Editing a minibinder against a VapC family toxin

The site poses a problem of mixed chemistry: a binder has to cover nonpolar side chains while accommodating the backbone polar groups, histidines and charged residues that lie among them. The target is a VapC family toxin of a type II toxin-antitoxin system from Aureimonas leprariae, and the binder is a 64-residue, three-helix protein. All structures and outcomes here are computed, not measured by experiment.

Target sequence: MKLLLDTHVLVWWLYKPELLSVPARKAINSGDNRLFVSAVSAYEIAAKHRLGKWPEVAELTREFDDILVSQSITSVPIASHQARMAALFHAEHRDPFDRLLAAQALSEEFHLITRDPVFAHFGVLTIW

Starting binder: MDEEIYRMFLETRRLAREWERAGGRSPRLAARVREAFRRLAALVRAKGALREYLRIVAAVHRAE

The predicted pose of the binder on its target:
Amino acid sequence: MKLLLDTHVLVWWLYKPELLSVPARKAINSGDNRLFVSAVSAYEIAAKHRLGKWPEVAELTREFDDILVSQSITSVPIASHQARMAALFHAEHRDPFDRLLAAQALSEEFHLITRDPVFAHFGVLTIW
Amino acid sequence: MDEEIYRMFLETRRLAREWERAGGRSPRLAARVREAFRRLAALVRAKGALREYLRIVAAVHRAE
Repeated sequence: MKLLLDTHVLVWWLYKPELLSVPARKAINSGDNRLFVSAVSAYEIAAKHRLGKWPEVAELTREFDDILVSQSITSVPIASHQARMAALFHAEHRDPFDRLLAAQALSEEFHLITRDPVFAHFGVLTIW
Repeated sequence: MDEEIYRMFLETRRLAREWERAGGRSPRLAARVREAFRRLAALVRAKGALREYLRIVAAVHRAE
């Protein structure tokens, strides 16, 4: 299975894995699954750290790509067709980061590791 | 088209809209959405129907 981690799940996996649900930890730890993180999450982490809203992610912000490689996590770029799909969803939900993650998960056949119920509206298959 | 998957997807979306309309802060509604979606994901997996599911999702989005 291809697993896309939402932004908070990535941070919890690295720094506070006890905050993950049992199914999420089991899925991430399974050798049969491939782990992915979106460029959306890289932006969100770096932006929140720069604004002083997430001091815990200082090392992750500086060392993002090296840390992902060390964890065997593949970085996923945002394709233009995914950006257009995200913008065109007929949904009341306005968060562009959630919409982009949904578009990536649907187009690349990811299961998203997230506890956020909003992804049910987009039809993204989730694990939590 | 798998009718059971389609119906469960629409019901899960209905619950997610209900949760959002309640302000997106109800723990009880969030739990109901997650449970409905867990059942849907389990059904899709049991049938090996991921690509058929994704086609259903795409069709629903196009119709809206």

Each mutant is built on the running best and compared with it. Edits always refer to the binder.

Mutant 1. S26D puts a negative charge in the loop between the first two helices, where Ser26 has no lasting contact with the target. The takeaway is that predicted binding holds steady. Asp26 also stays clear of the target, which is consistent with the lack of change. The starting design remains the running best.

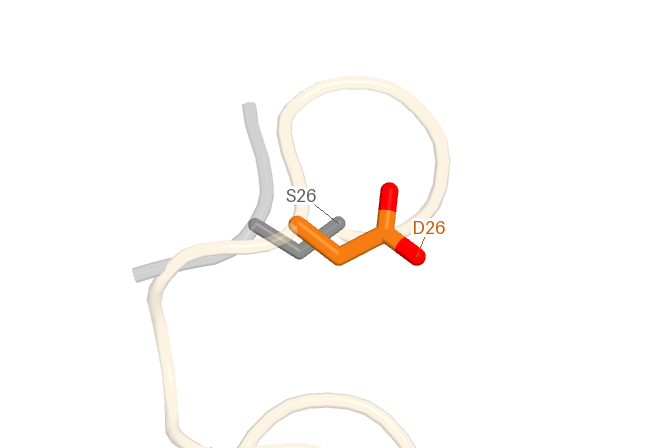
S26D, with no target residue near enough to draw; close-ups show the old side chain in gray, the new one in orange and target residues in blue. Throughout, dashed lines are the polar contacts of just the one model drawn; the description keeps to bonds found in a majority of the models.

Mutant 2. L54V and H61V both fall in helix 3. Leu54 rests on target Leu106 and Glu109, while His61 lies against target Phe89 and Phe122 and hydrogen-bonds to the Phe122 backbone. Following these edits, the modelled complex shows essentially unchanged binding. Val54 loses touch with the target. Val61 keeps the aromatic contacts and, in place of the bond to Phe122, makes a backbone-to-backbone hydrogen bond with target His90. Helix 1 picks up contacts with target His90, Glu92 and His93, so gains may be offsetting losses. Neither edit is kept.

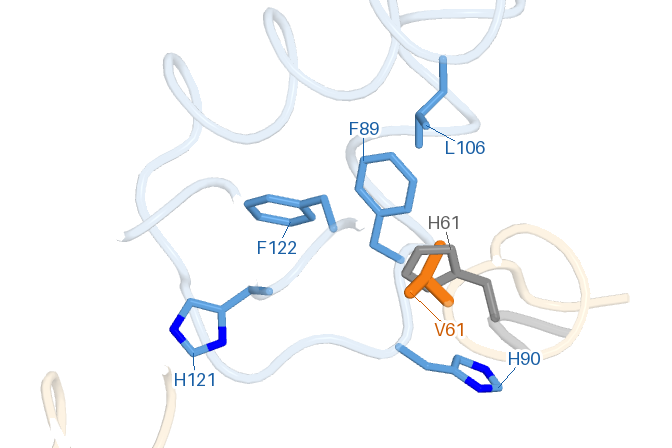
H61V among target Phe89, His90, Leu106, His121 and Phe122.

Mutant 3. T12S removes a methyl group in helix 1, where Thr12 only grazes target Ala120, and R45K exchanges a basic residue in helix 2 that makes no sustained target contact. The pair is predicted to strengthen binding. Ser12 still just brushes Ala120, Lys45 stays off the target, and binder Phe37 loses its contact with target Thr126. These contacts do not explain the gain, and neither edit can be credited separately. Both enter the running best.

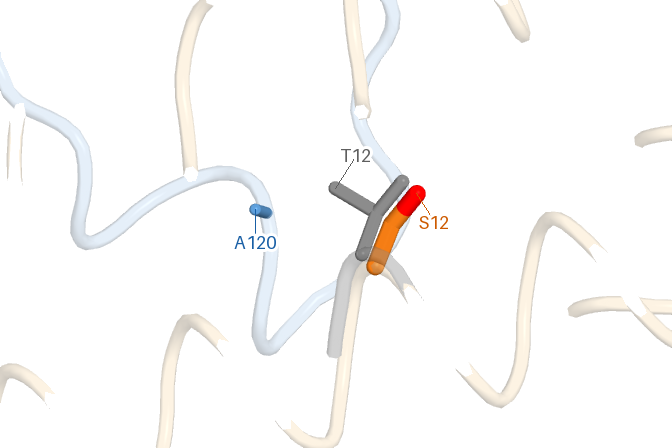
T12S beside target Ala120.

Mutant 4. A41N enlarges a helix 2 residue at the edge of target Leu125, and L54A trims the helix 3 leucine that lies on target Leu106 and Glu109. The predicted consequence for complex formation is a large loss. No reliable bound arrangement emerges, so there are no new contacts to read. An amide beside a leucine and the removal of nonpolar surface are both plausible costs, but they cannot be separated. The pair is dropped.

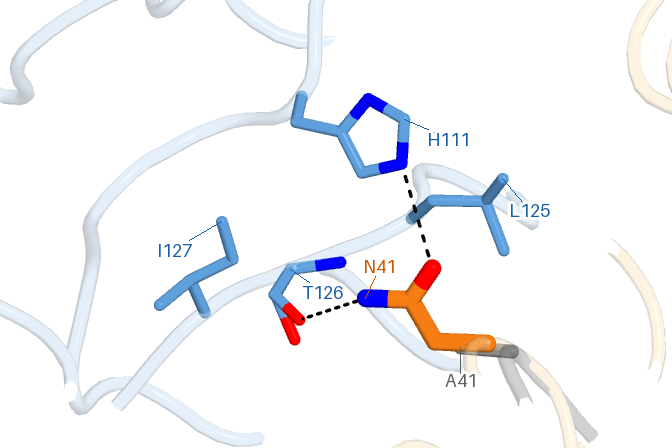
A41N near target His111, Leu125, Thr126 and Ile127.

Mutant 5. A30L and R34Q sit one turn apart in helix 2. Ala30 skims target Pro117, and Arg34 hydrogen-bonds to the backbone of target Arg115. Here, predicted binding deteriorates sharply. Leu30 settles against Pro117, but Gln34 no longer holds the target, and helix 1 loses contacts with target Val118, Ala120 and His121. The leucine may wedge helix 1 away, or the lost hydrogen bond may loosen this end of the interface. Neither edit is carried forward.

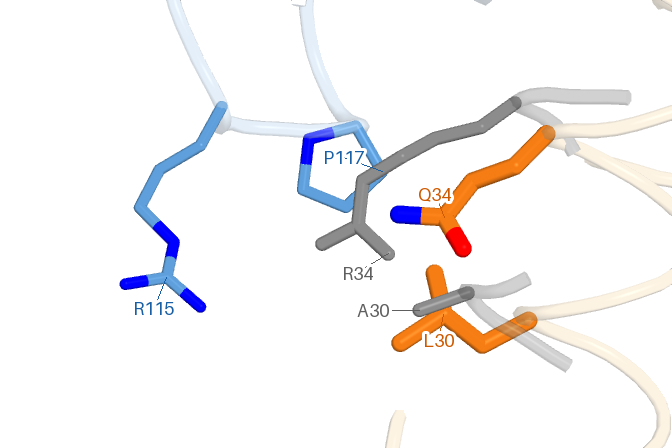
R34Q and A30L with target Arg115 and Pro117.

Mutant 6. A30N changes only the helix 2 alanine at the fringe of target Pro117. With this edit, the modelled complex shows impaired binding. Asn30 makes the same marginal contact, so the interface offers no clear explanation. Asparagine is less favorable in a helix than alanine, which may contribute. Ala30 stays.

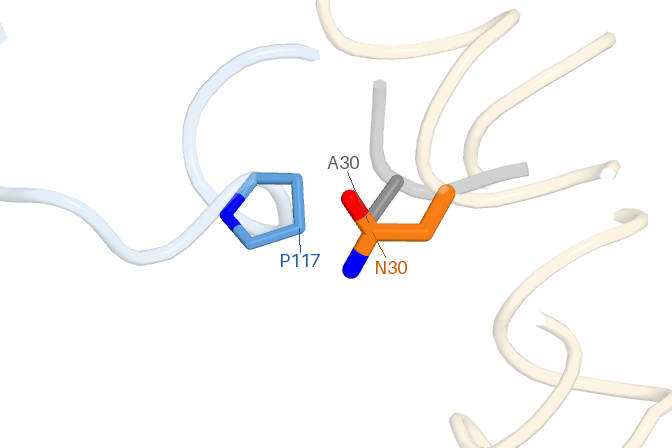
A30N next to target Pro117.

Mutant 7. S26D returns, now alongside Ser12 and Lys45, with the loop serine still away from the target. This time it is predicted to weaken binding greatly. Asp26 again has no lasting target contact, and the interface does not account for the drop. The contrast with mutant 1 could reflect the changed background or variability in the prediction. The edit is discarded.

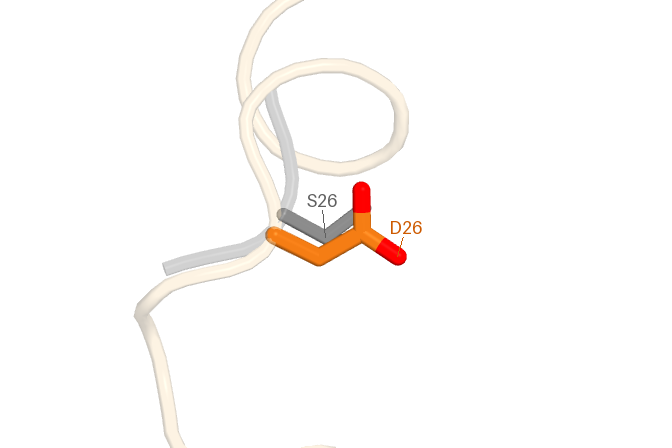
S26D, with no target residue within drawing distance.

Mutant 8. A63S adds a hydroxyl at the end of helix 3, where Ala63 does not engage the target. The computed effect on complex formation is no real difference. Ser63 remains off the interface, and although binder Arg13 gains a hydrogen bond to target His121, no net benefit follows. The running best is unchanged.

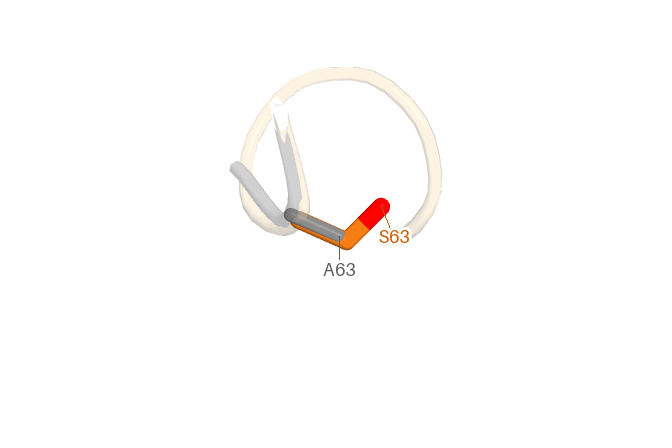
A63S, with no target residue close enough to appear.

Mutant 9. E20R reverses a charge in helix 1, and H61E introduces one in helix 3. In the running best, Glu20 lies against target His93 and hydrogen-bonds to it, while His61 meets target Phe89 and Phe122 and bonds to the Phe122 backbone. Predicted binding falls steeply, and the complex has no dependable pose. A carboxylate probably suits the aromatic patch less well than histidine or valine, and Arg20 could be repelled by target Arg94. Either edit might be responsible, and both are dropped.

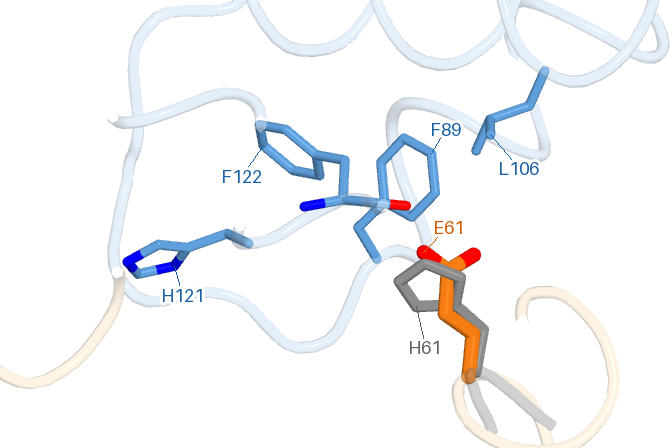
H61E, overlaid on the earlier design's pose, with target Phe89, Leu106, His121 and Phe122.

Mutant 10. E20D keeps the negative charge but shortens the helix 1 side chain that hydrogen-bonds to target His93. Following this edit, the modelled complex shows improved binding. Asp20 lies against target His121 instead, and binder Val44 reaches target Leu125. Meanwhile, binder Arg13 and Arg17 stop resting on His121, and Phe37 leaves target Val124. The shorter acid may let the helices seat differently, although this mixed exchange does not establish a cause. E20D joins the running best.

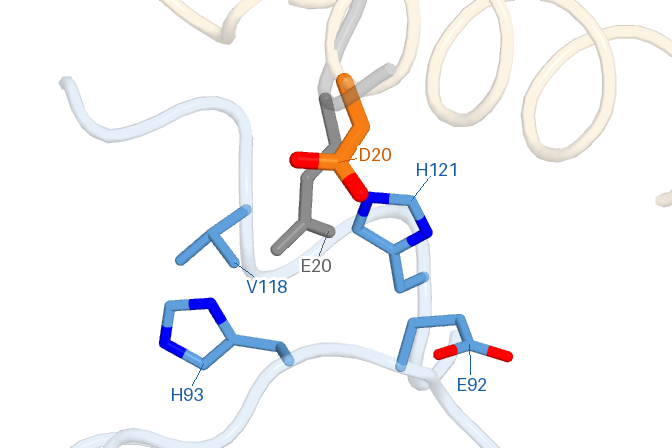
E20D with target Glu92, His93, Val118 and His121.

Mutant 11. L50N puts an amide in helix 3 where Leu50 leans on target His111. The edit is predicted to weaken binding. Asn50 leaves His111 and only brushes target Leu125. Binder Val44 loses its contact with Leu125 and Arg51 packs less closely with target Glu109, while the contacts around target His121 and Val124 largely revert to their earlier pattern. The leucine probably supplies nonpolar bulk that seats this edge of the interface, and it is retained.

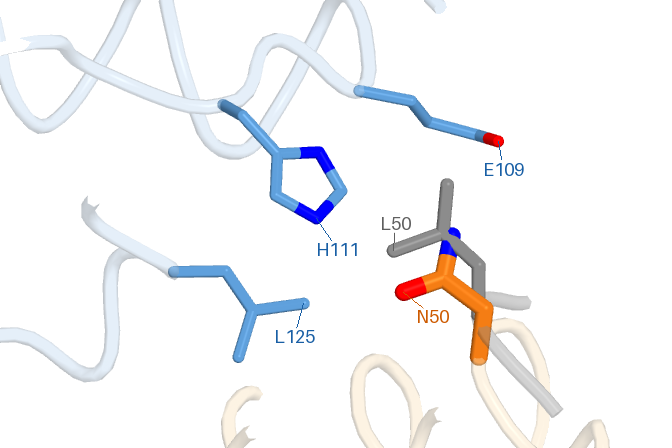
L50N near target Glu109, His111 and Leu125.

Mutant 12. E64S changes the binder's last residue, which lies against target His90 and hydrogen-bonds to it through its own backbone. The predicted result for complex formation is a loss. Ser64 preserves both interactions, so the contacts leave the result unexplained. The longer acidic side chain may offer a more diffuse electrostatic benefit. Glu64 stays.

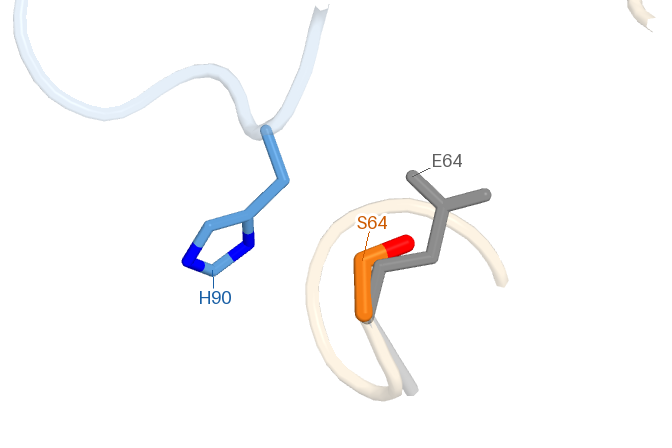
E64S beside target His90.

Mutant 13. R51L and Y53R alter helix 3. Arg51 lies along target Glu109 and forms a salt bridge with it, while Tyr53 covers target Gly123 and Leu125 and hydrogen-bonds to the Gly123 backbone. Predicted binding deteriorates severely, and no credible pose is found. Leucine cannot form the salt bridge, and arginine puts a charge where an aromatic ring met nonpolar surface. Both are reasonable suspects, but neither is isolated. The pair is rejected.

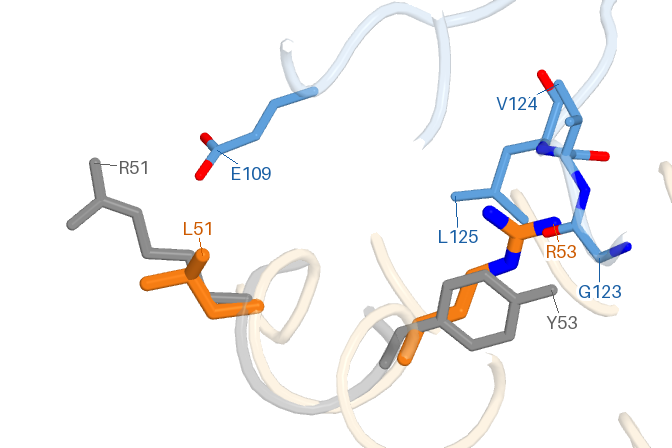
R51L and Y53R, overlaid on the earlier design's pose, with target Glu109, Gly123, Val124 and Leu125.

Mutant 14. F37N replaces a helix 2 aromatic ring, now resting on target Ala120 and Gly123, with a small amide. Following this edit, the modelled complex shows greatly improved binding. Asn37 hydrogen-bonds to the backbone of target Val124 and Thr126 and to the Thr126 side chain. Binder Ala41 closes onto target Leu125, and Arg13 and Arg17 return to target His121 as Asp20 leaves it. An amide both donates and accepts hydrogen bonds, so it likely satisfies backbone groups that phenylalanine could only cover, and its smaller size may allow a closer approach. F37N enters the running best.

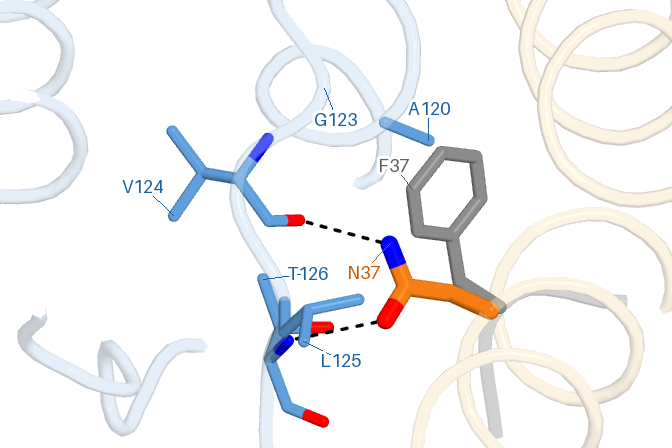
F37N with target Ala120, Gly123, Val124, Leu125 and Thr126.

Mutant 15. A30F places a large ring in helix 2 where alanine just reaches target Pro117. The edit is predicted to weaken binding. Phe30 lies against target Arg115 and Pro117, but binder Arg34 loses its hydrogen bond to the Arg115 backbone, even as the close approach of their like charges is relieved. The ring may displace Arg34. Every larger residue tried at position 30 accompanies a predicted loss, which suggests that alanine suits this spot, and it stays.

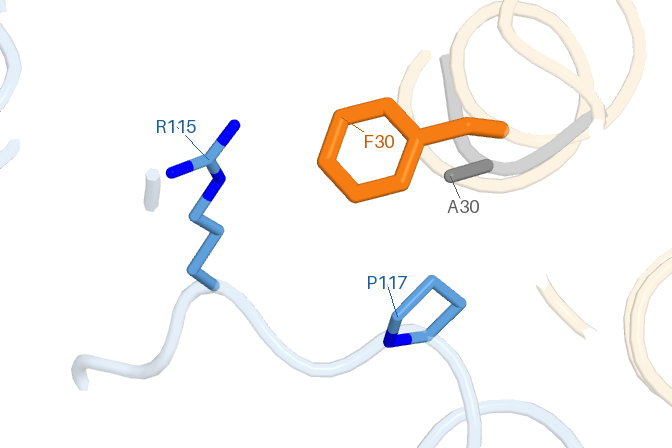
A30F with target Arg115 and Pro117.

Mutant 16. V33A shrinks the helix 2 residue that sits on target Pro117. The modelled complex forms about as well as before. Ala33 makes only a glancing contact with the proline, while binder Asn37 gains one with target Ala120. The valine's contribution appears modest or easily replaced. The edit is not adopted.

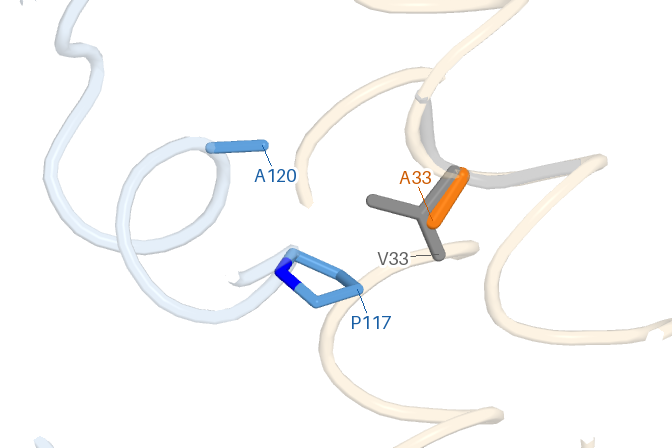
V33A near target Pro117 and Ala120.

Mutant 17. A16F enlarges a helix 1 residue that nestles against target Ala120 and His121. The takeaway is that predicted binding holds steady. Phe16 spreads over target Pro117, Val118 and His121, and binder Arg13 gains a hydrogen bond to His121. However, binder Trp19 comes off Val118 and Arg17 comes off His121. The ring seems mainly to take over surface that its neighbors already covered. Ala16 remains.

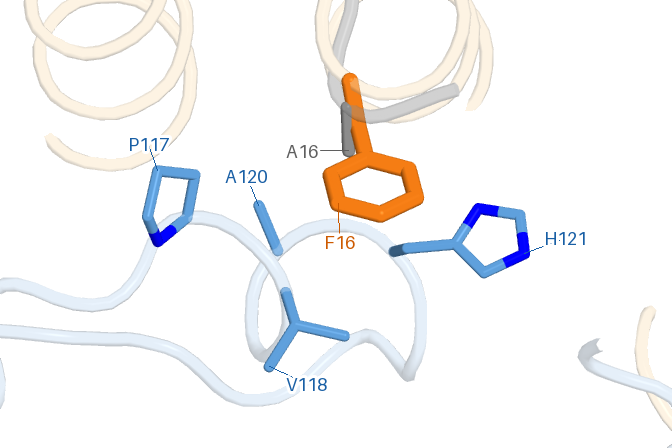
A16F with target Pro117, Val118, Ala120 and His121.

Mutant 18. V33W puts an indole in place of the helix 2 valine on target Pro117. Following this edit, the modelled complex shows severely impaired binding. Trp33 touches target Asp116, Pro117 and Ala120, but binder Ala16 loses target Ala120 and His121, and Trp19 loses target Val118. Since alanine is tolerated here, the likely problem is excess bulk prying helix 1 off the target. Val33 is kept.

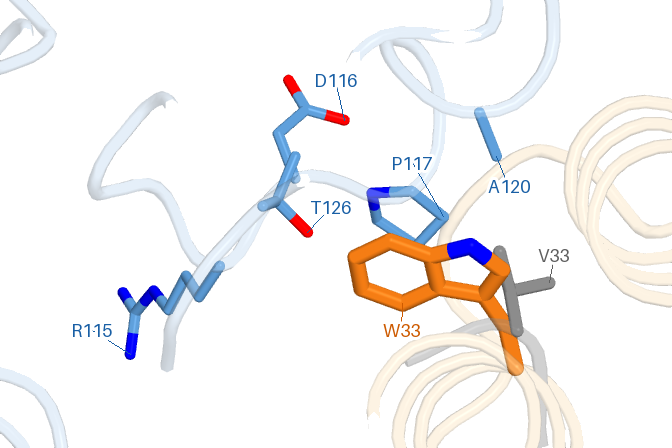
V33W among target Arg115, Asp116, Pro117, Ala120 and Thr126.

The overall best is mutant 14, which carries T12S, E20D, F37N and R45K. It is predicted to bind far better than the starting design, with a confidently modelled interface in which Asp20 forms a salt bridge with target Arg94.

Final binder: MDEEIYRMFLESRRLAREWDRAGGRSPRLAARVREANRRLAALVKAKGALREYLRIVAAVHRAE

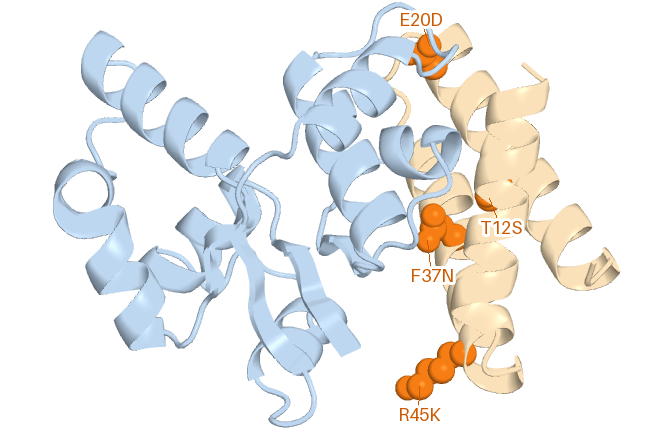
The whole final complex, with the target in pale blue, the binder in pale orange and side chains that differ from the start as orange spheres.

The predictions favor a binder that follows the target closely from Arg115 to Thr126 and pairs with its exposed backbone. The clearest preference is for a small amide at binder position 37, facing target Val124 and Thr126. Binder Arg13, Arg34, Tyr53 and His61 also hydrogen-bond to the target backbone, though none is tested alone. Nonpolar contacts surround these bonds: binder Ala16, Trp19 and Val33 cover the target's Pro117 to His121 helix, Leu40, Ala41, Val44 and Tyr53 gather on target Leu125, and Leu54 and Val57 meet target Leu106. Position 50 favors leucine over asparagine against target His111. At the edges, the favored design has a short acid at 20, arginine at 51 opposite target Glu109, and glutamate at 64 beside target His90.

The predictions argue against anything larger than alanine at position 30 and against tryptophan at 33, where bulk gains local contacts at the expense of others. Less certainly, because the evidence comes from paired edits, they discourage new charges at 53 and 61. Aspartate at 26 is also best avoided, since it is neutral in one background and costly in another.